A tyrosine on a strand of the target, a cupin type-2 domain-containing protein from Mycoplasmopsis gallinarum, offered both an aromatic face and a hydroxyl group to a 118-residue nanobody. All structures here were computed, and every change in binding reflects a prediction for that variant, not a measurement.

Target sequence: MKNLEVHNLHKIVKKISKNQEINYLVTKKDDFELELIFSNHAKTTWLTDKRYEYVFLIKGKAEIETENKQKIKLKSGDFFLIKPNLKHQVVKTSKKVIWIAIYHN

Starting nanobody, numbered sequentially rather than by an antibody scheme: QVQLQESGGGLVQPGGSLRLSCIASGRTDIINVMGWFRQVPGKERTFVSGINLNGDGTYYVNSVKGRFTISRDRAKNTVYLQMNSLKPEDTAVYYCAAAKEINDWDYWGQGTQVTVSS

Co-folded model of the target and the binder:
Amino acid sequence: MKNLEVHNLHKIVKKISKNQEINYLVTKKDDFELELIFSNHAKTTWLTDKRYEYVFLIKGKAEIETENKQKIKLKSGDFFLIKPNLKHQVVKTSKKVIWIAIYHN
Amino acid sequence: QVQLQESGGGLVQPGGSLRLSCIASGRTDIINVMGWFRQVPGKERTFVSGINLNGDGTYYVNSVKGRFTISRDRAKNTVYLQMNSLKPEDTAVYYCAAAKEINDWDYWGQGTQVTVSS
């Protein structure tokens, strides 16, 4: 049966250990990737990707740093593009953070 | 009502690969997600990766993203964890788990040891 299946971002992952980040890969194609990211007081390593990455902060607060020492505080509703090969790090997040990441070539 | 049997653990050198398998049996119609946890002695079990049984969605903790791949064979009721670029930090007992949803894991296997050392 082919039906519309509705999901709620706030209900997919409700339990996240402190300092943890869970990546839910919704779909991945040759030229497109959609990912949900769930964080609790998380800090990442320095990250880079050869693709374009649009990042949307759906819930919570976060701070990121780029390789050029730019520090950016983010709140719910903010979004931005990470251009190919720009090194960046999530320095910290609040207790409950939901991100959407979209990658394309 | 759901039984899970892991296999594929072992000893491997850093940088090596292993593939874990988990066969589900019994009332498999009542579960919607399967996945893997790991446990180091003296510490809590921690989530590693999961897969939705009713779709294409997969989950990874950040520390294994890009190195581990979860997949399944629907016909065999089997879930796989392909572990590449293994590090000593990946040494643990790996448990297969199953649930109605990713947030509340109801069924567990007996565990399989993965050891990454020179």

That tyrosine, Tyr24, was hydrogen-bonded to Asn52 in the binder's CDR2 loop, while nearby Tyr59 lay against target Ile12, Val13, Ile22 and Tyr24. Binder Thr58, Tyr60 and Asn62 paired backbone to backbone with target Leu25, Asn23 and Glu21, respectively. CDR3 met the target's Ile12 to Lys14 stretch. Each candidate carried swaps in the parent sequence, the best binder up to that point.

## Candidate 1

The predicted binding verdict on Asn52Gly, Gly57Val and Glu101Tyr was much worse. The swaps removed the side chains that bonded to target Tyr24 and Lys14, and added bulk where Gly57 had skimmed the target strand. No reliable complex emerged, so blame could not be apportioned.

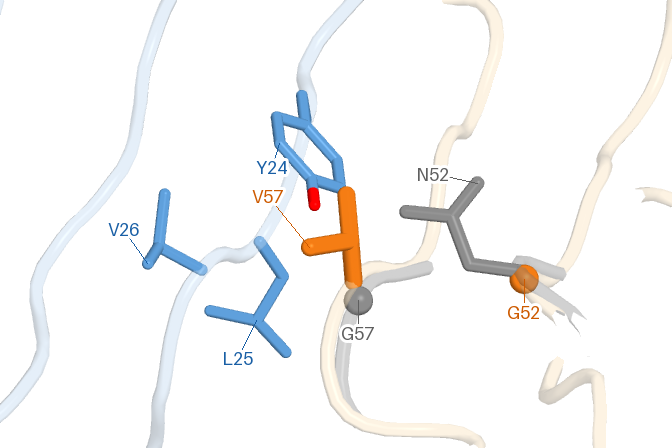
Gly57Val and Asn52Gly, overlaid on the parent's pose near target Tyr24, Leu25 and Val26, with old side chains gray, new ones orange and target residues blue. Only one of the repeated predictions is pictured each time, with dashes for its possible hydrogen bonds; only those that persist from model to model count as bonds in the text.

## Candidate 2

With Gly57Asn and Thr58Ser, the modeled grip loosened greatly, and the binder could not be placed with confidence. Serine can make the same backbone bond to target Leu25, but it favors a strand less than threonine does. Asparagine may also have crowded position 57.

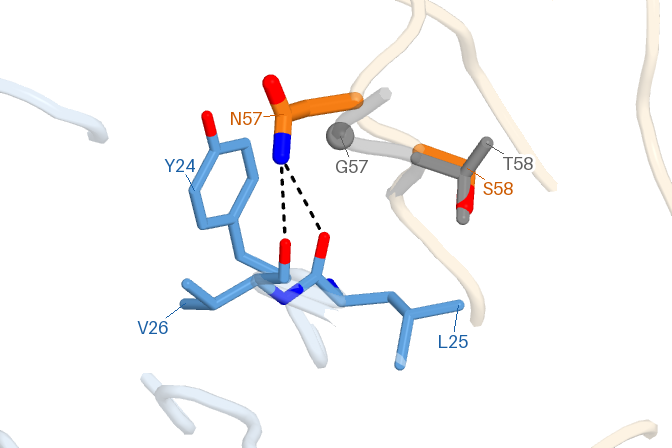
Gly57Asn and Thr58Ser beside target Tyr24, Leu25 and Val26.

## Candidate 3

Asn54Lys, Gly57Asn and Thr58Phe were examined next, and predicted binding was diminished. Lysine might have complemented target Glu5, which Asn54 had only grazed, but no dependable pose showed this. The other swaps again altered the CDR2 segment running along the target strand.

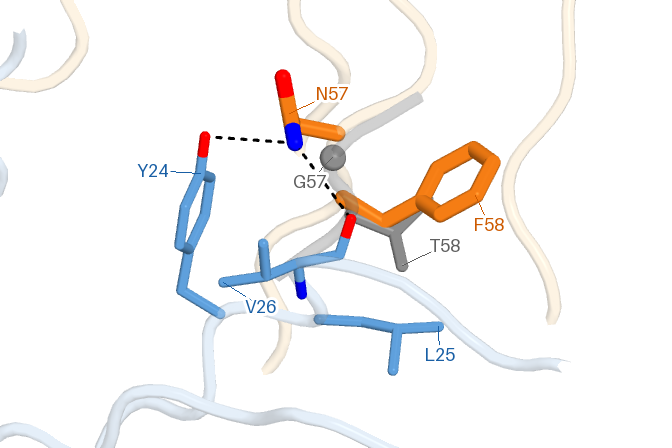
Gly57Asn and Thr58Phe near target Tyr24, Leu25 and Val26.

## Candidate 4

For Thr58Ser, Tyr59Trp and Ile102Val, the computed call was strongly unfavorable. Tryptophan may have overfilled Tyr59's largely hydrophobic berth, and valine offered less reach toward target Val13. Without a trustworthy pose, both explanations remained conjecture.

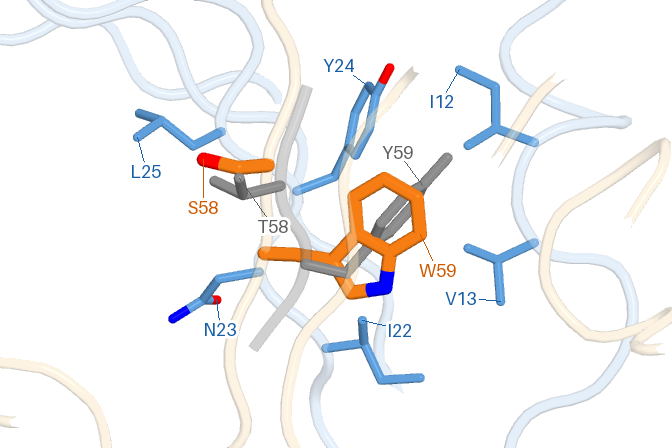
Tyr59Trp and Thr58Ser with target Ile12, Val13 and Ile22 to Leu25.

## Candidate 5

Modeling suggested that Asn54Ser, Ala99Gly and Glu101Ser tightened binding. The contacts did not explain why: position 54 still only brushed target Glu5, position 99 had no stable contact, and CDR3 gave up Glu101's salt bridge to target Lys14. That bridge was evidently dispensable, and all three swaps entered the parent sequence.

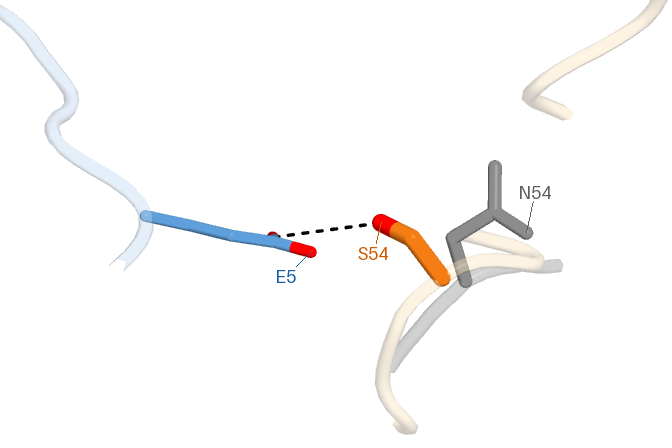
Asn54Ser beside target Glu5.

## Candidate 6

Gly57Leu and Ile102Met drew a verdict of much poorer predicted binding, with no convincing placement. Methionine preserved the hydrophobic character that suited Ile102 to target Val13. Leucine was the more drastic change, putting a large side chain where glycine had passed close to target Tyr24 and Leu25.

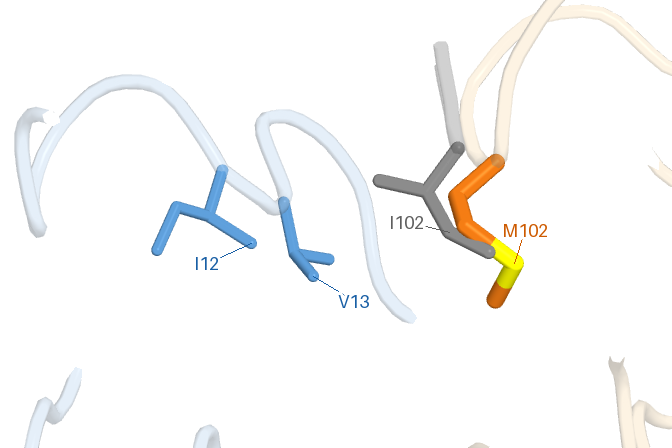
Ile102Met near target Ile12 and Val13.

## Candidate 7

Under Ser54Thr and Tyr59Gly, the predicted hold slackened sharply, and the pose became uncertain. Threonine added only a methyl group near target Glu5. Glycine removed the entire ring that had covered target Ile12, Ile22 and Tyr24, the likelier cause.

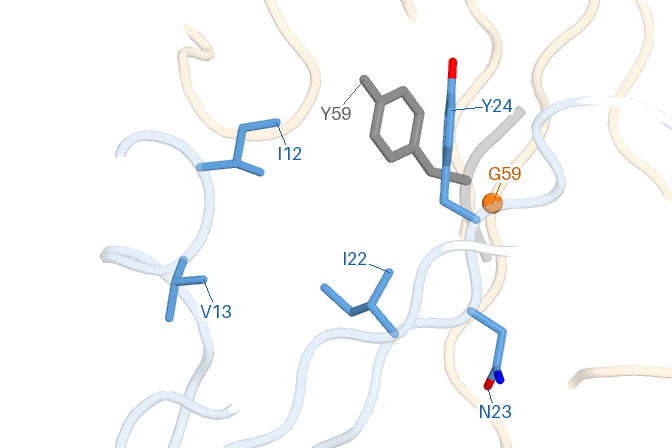
Tyr59Gly with target Ile12, Val13 and Ile22 to Tyr24.

## Candidate 8

When Gly57Met, Tyr59Thr and Asn103Trp were examined, expected binding fell steeply, leaving no credible complex. Asn103 in CDR3 had hydrogen-bonded to the target backbone at Lys11, Ile12 and Lys14, a role poorly suited to a bulky indole. The loss of Gly57 or the Tyr59 ring could also have been responsible.

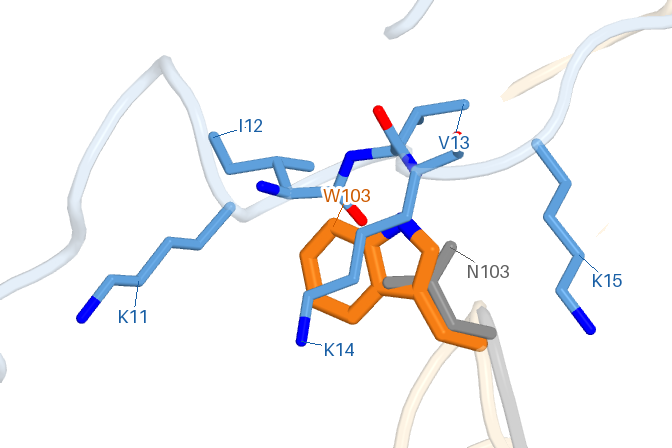
Asn103Trp, overlaid on the parent's pose, beside target Lys11 to Lys15.

## Candidate 9

Ser54Asn and Ile102Met were evaluated together, and the prediction was favorable. Met102 rested on target Val13 as isoleucine had, Asn54 remained marginal to target Glu5, and binder Asn103 lost its touch on Val13, so the contacts left the gain unexplained. Both swaps were kept. Methionine's acceptance here cast suspicion on Gly57Leu in candidate 6.

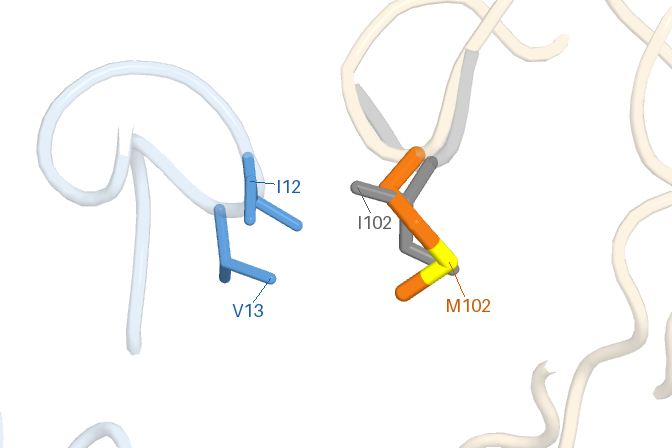
Ile102Met with target Ile12 and Val13.

## Candidate 10

The model indicated that Asp56Phe and Trp105Leu greatly weakened binding, and it found no secure pose. Neither original residue, in CDR2 and CDR3 respectively, had steadily touched the target. An indirect effect, such as altered loop shape, was possible.

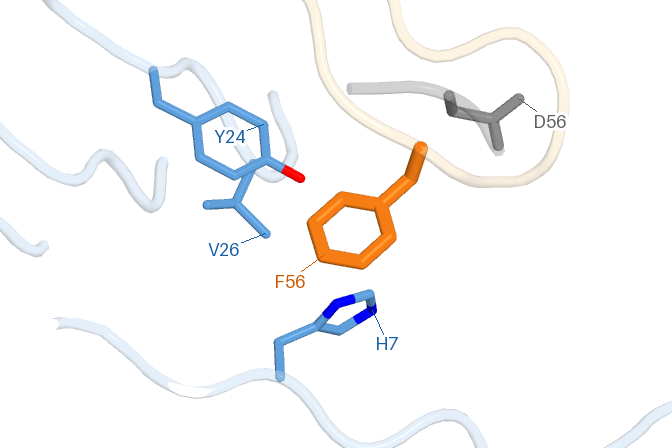
Asp56Phe, overlaid on the parent's pose, near target His7, Tyr24 and Val26.

## Candidate 11

For Asn54Tyr, Tyr59Lys and Asn103Gly, the computed verdict was far worse. Lysine brought a charge to the hydrophobic patch around target Ile12 and Ile22, while glycine removed the amide that had engaged the target backbone. No firm pose separated these effects from the added bulk at position 54.

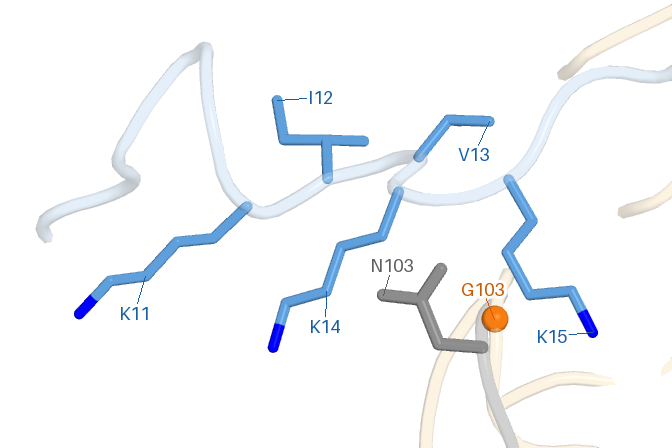
Asn103Gly, overlaid on the parent's pose, with target Lys11 to Lys15.

## Candidate 12

The Gly57Ile and Tyr59Phe variant had a far looser predicted grip and no settled position. Phenylalanine retained the ring that had met target Ile12, Ile22 and Tyr24, so branched isoleucine seemed the greater disturbance, although a role for the missing hydroxyl could not be excluded.

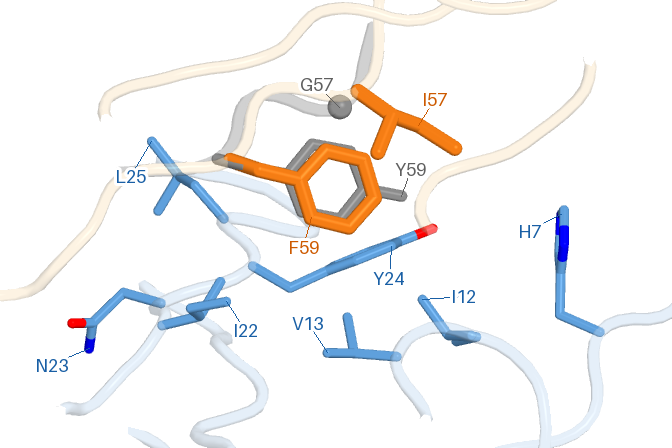
Tyr59Phe and Gly57Ile with target His7, Ile12, Val13 and Ile22 to Leu25.

## Candidate 13

On examination of Gly57Leu and Met102Ile, modeled binding was greatly reduced, again without a reliable complex. Isoleucine had sat against target Val13 in earlier parents, so leucine was the main suspect. Position 57 apparently needed glycine's small size or backbone freedom.

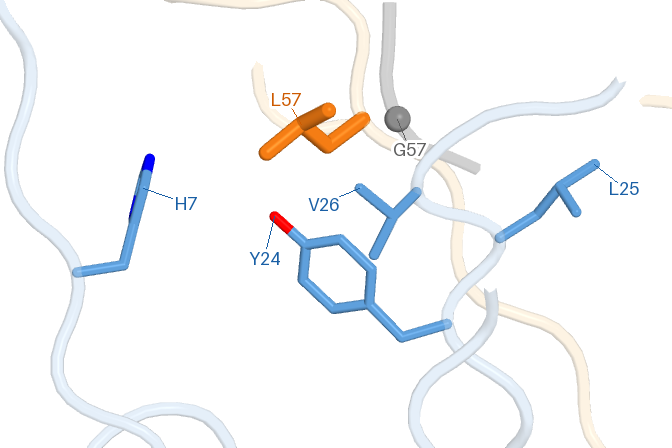
Gly57Leu near target His7, Tyr24, Leu25 and Val26.

## Candidate 14

The computed call on Asn52Asp, Asn54Ser and Asp56Phe was favorable. Asp52 kept the hydrogen bond to target Tyr24 and now also pressed against it, and Ser54 hydrogen-bonded to target Glu5. Phe56 spread over target Glu5, His7 and Val26, where aspartate had made no lasting contact.

Replacing two carboxylate-free contacts was not involved here; rather, the loop's acidic group moved from position 56 to 52, plausibly letting an aromatic ring settle beside the target's glutamate. No swap could be credited alone, and all three were carried forward. Candidate 10's decline therefore probably reflected Trp105Leu, or Phe56 lacking these neighbors.

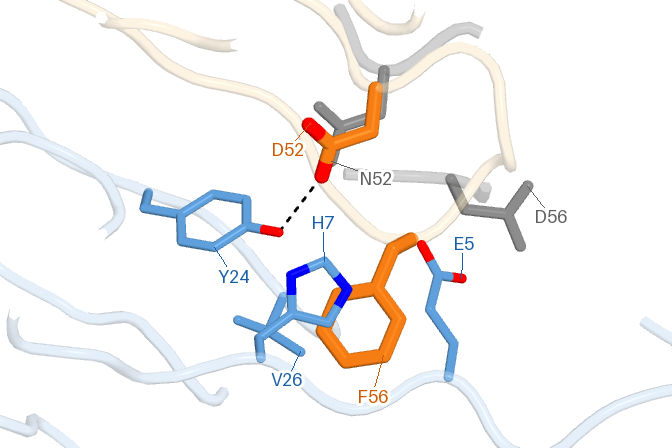
Asp56Phe and Asn52Asp with target Glu5, His7, Tyr24 and Val26.

## Candidate 15

In the modeled complex, Ser54Asn, Phe56Asp and Asn103Asp loosened binding greatly. Positions 54 and 56 both lost steady contact with the target. Asp103 engaged target Lys14 and Lys15 but abandoned the backbone of Lys11 and Ile12, perhaps because a carboxylate cannot donate hydrogen bonds as an amide does.

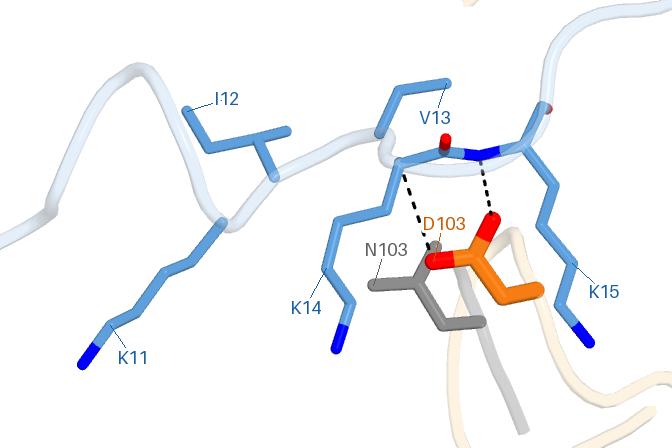
Asn103Asp beside target Lys11 to Lys15.

## Candidate 16

The predicted verdict on Phe56Lys and Thr58Asn was much worse, and the binder's placement was unresolved. Lysine lacked the flat ring that had covered target His7 and Val26, while asparagine, a poor strand former, may have unsettled the pairing with target Leu25.

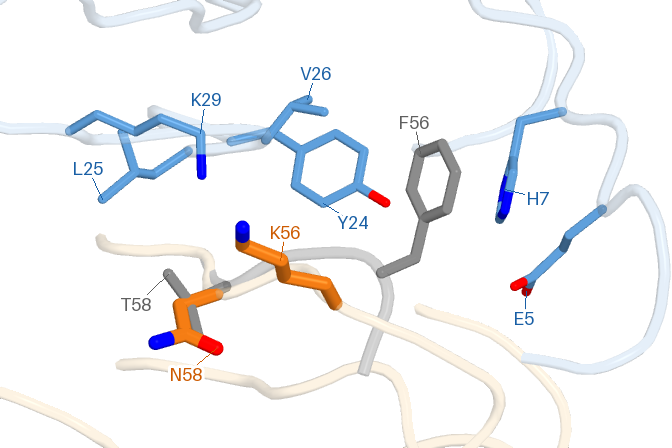
Phe56Lys and Thr58Asn, overlaid on the parent's pose, near target Glu5, His7, Tyr24 to Val26 and Lys29.

## Candidate 17

With Thr58Phe and Asn103Ser, the expected grip weakened markedly. Phe58 kept the backbone bond and leaned on target Leu25, and binder Tyr60 gained contacts with target Asn23 and Glu35. However, Ser103 bonded to the target backbone at Lys14 and Lys15, releasing Lys11 and Ile12, and binder Ser54 and Phe56 both left target Glu5. The new contacts apparently did not repay those losses.

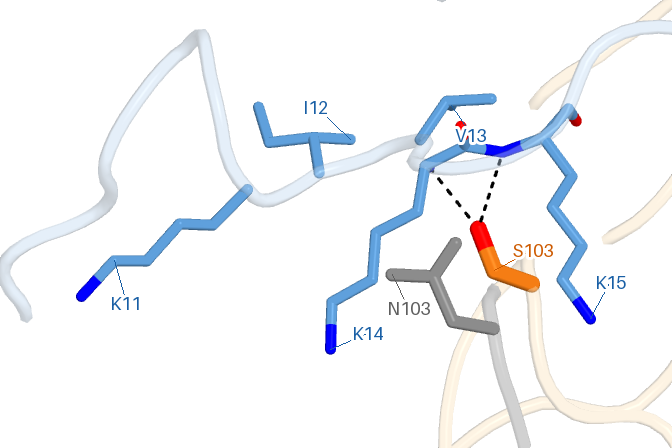
Asn103Ser with target Lys11 to Lys15.

## Candidate 18

Ser54Gly and Thr58Asn were examined, and predicted binding was greatly diminished. Asn58 preserved the backbone bond to target Leu25, but Gly54 lost the hydrogen bond to target Glu5, and binder Asp52 no longer nestled against target Tyr24. Intact strand pairing was evidently not enough.

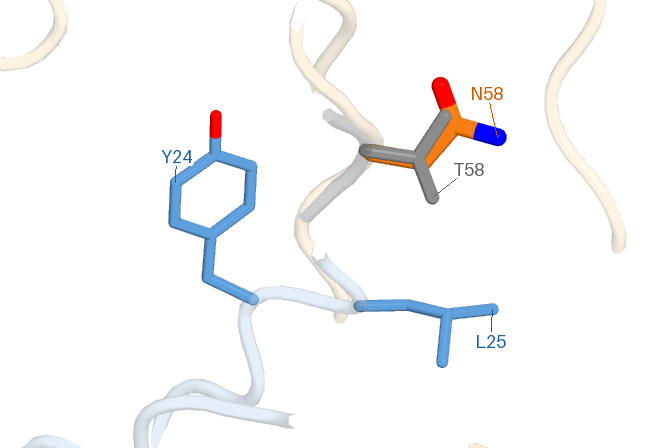
Thr58Asn beside target Tyr24 and Leu25.

## What the target favored

Candidate 14 was the best overall, with a confidently modeled interface and far stronger predicted binding than the start. It carried Asn52Asp, Asn54Ser, Asp56Phe, Ala99Gly, Glu101Ser and Ile102Met.

Final sequence: QVQLQESGGGLVQPGGSLRLSCIASGRTDIINVMGWFRQVPGKERTFVSGIDLSGFGTYYVNSVKGRFTISRDRAKNTVYLQMNSLKPEDTAVYYCAAGKSMNDWDYWGQGTQVTVSS

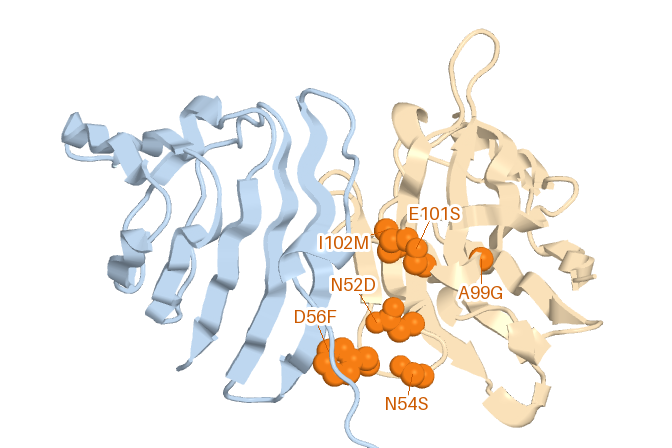
The final complex, with the target pale blue, the binder pale orange and side chains differing from the start as orange spheres.

The predictions favored a binder that paired its backbone with the target strand through Thr58, Tyr60 and Asn62. Framework Phe47 against target Ile22 and the Lys65 salt bridge to target Glu35 accompanied this pairing but were never varied.

In CDR2, the preferred combination was aspartate at 52 for target Tyr24, a small hydroxyl at 54 for Glu5, an aromatic ring at 56 over His7 and Val26, and tyrosine at 59 against Ile12 and Ile22. In CDR3, it was a hydrophobic side chain at 102 for target Val13 and asparagine at 103 for the neighboring target backbone. A salt bridge to target Lys14 was unnecessary.

The predictions argued against any side chain at binder position 57 and against replacing Thr58, Tyr59 or Asn103. Every candidate that did so fared worse, although each carried more than one swap.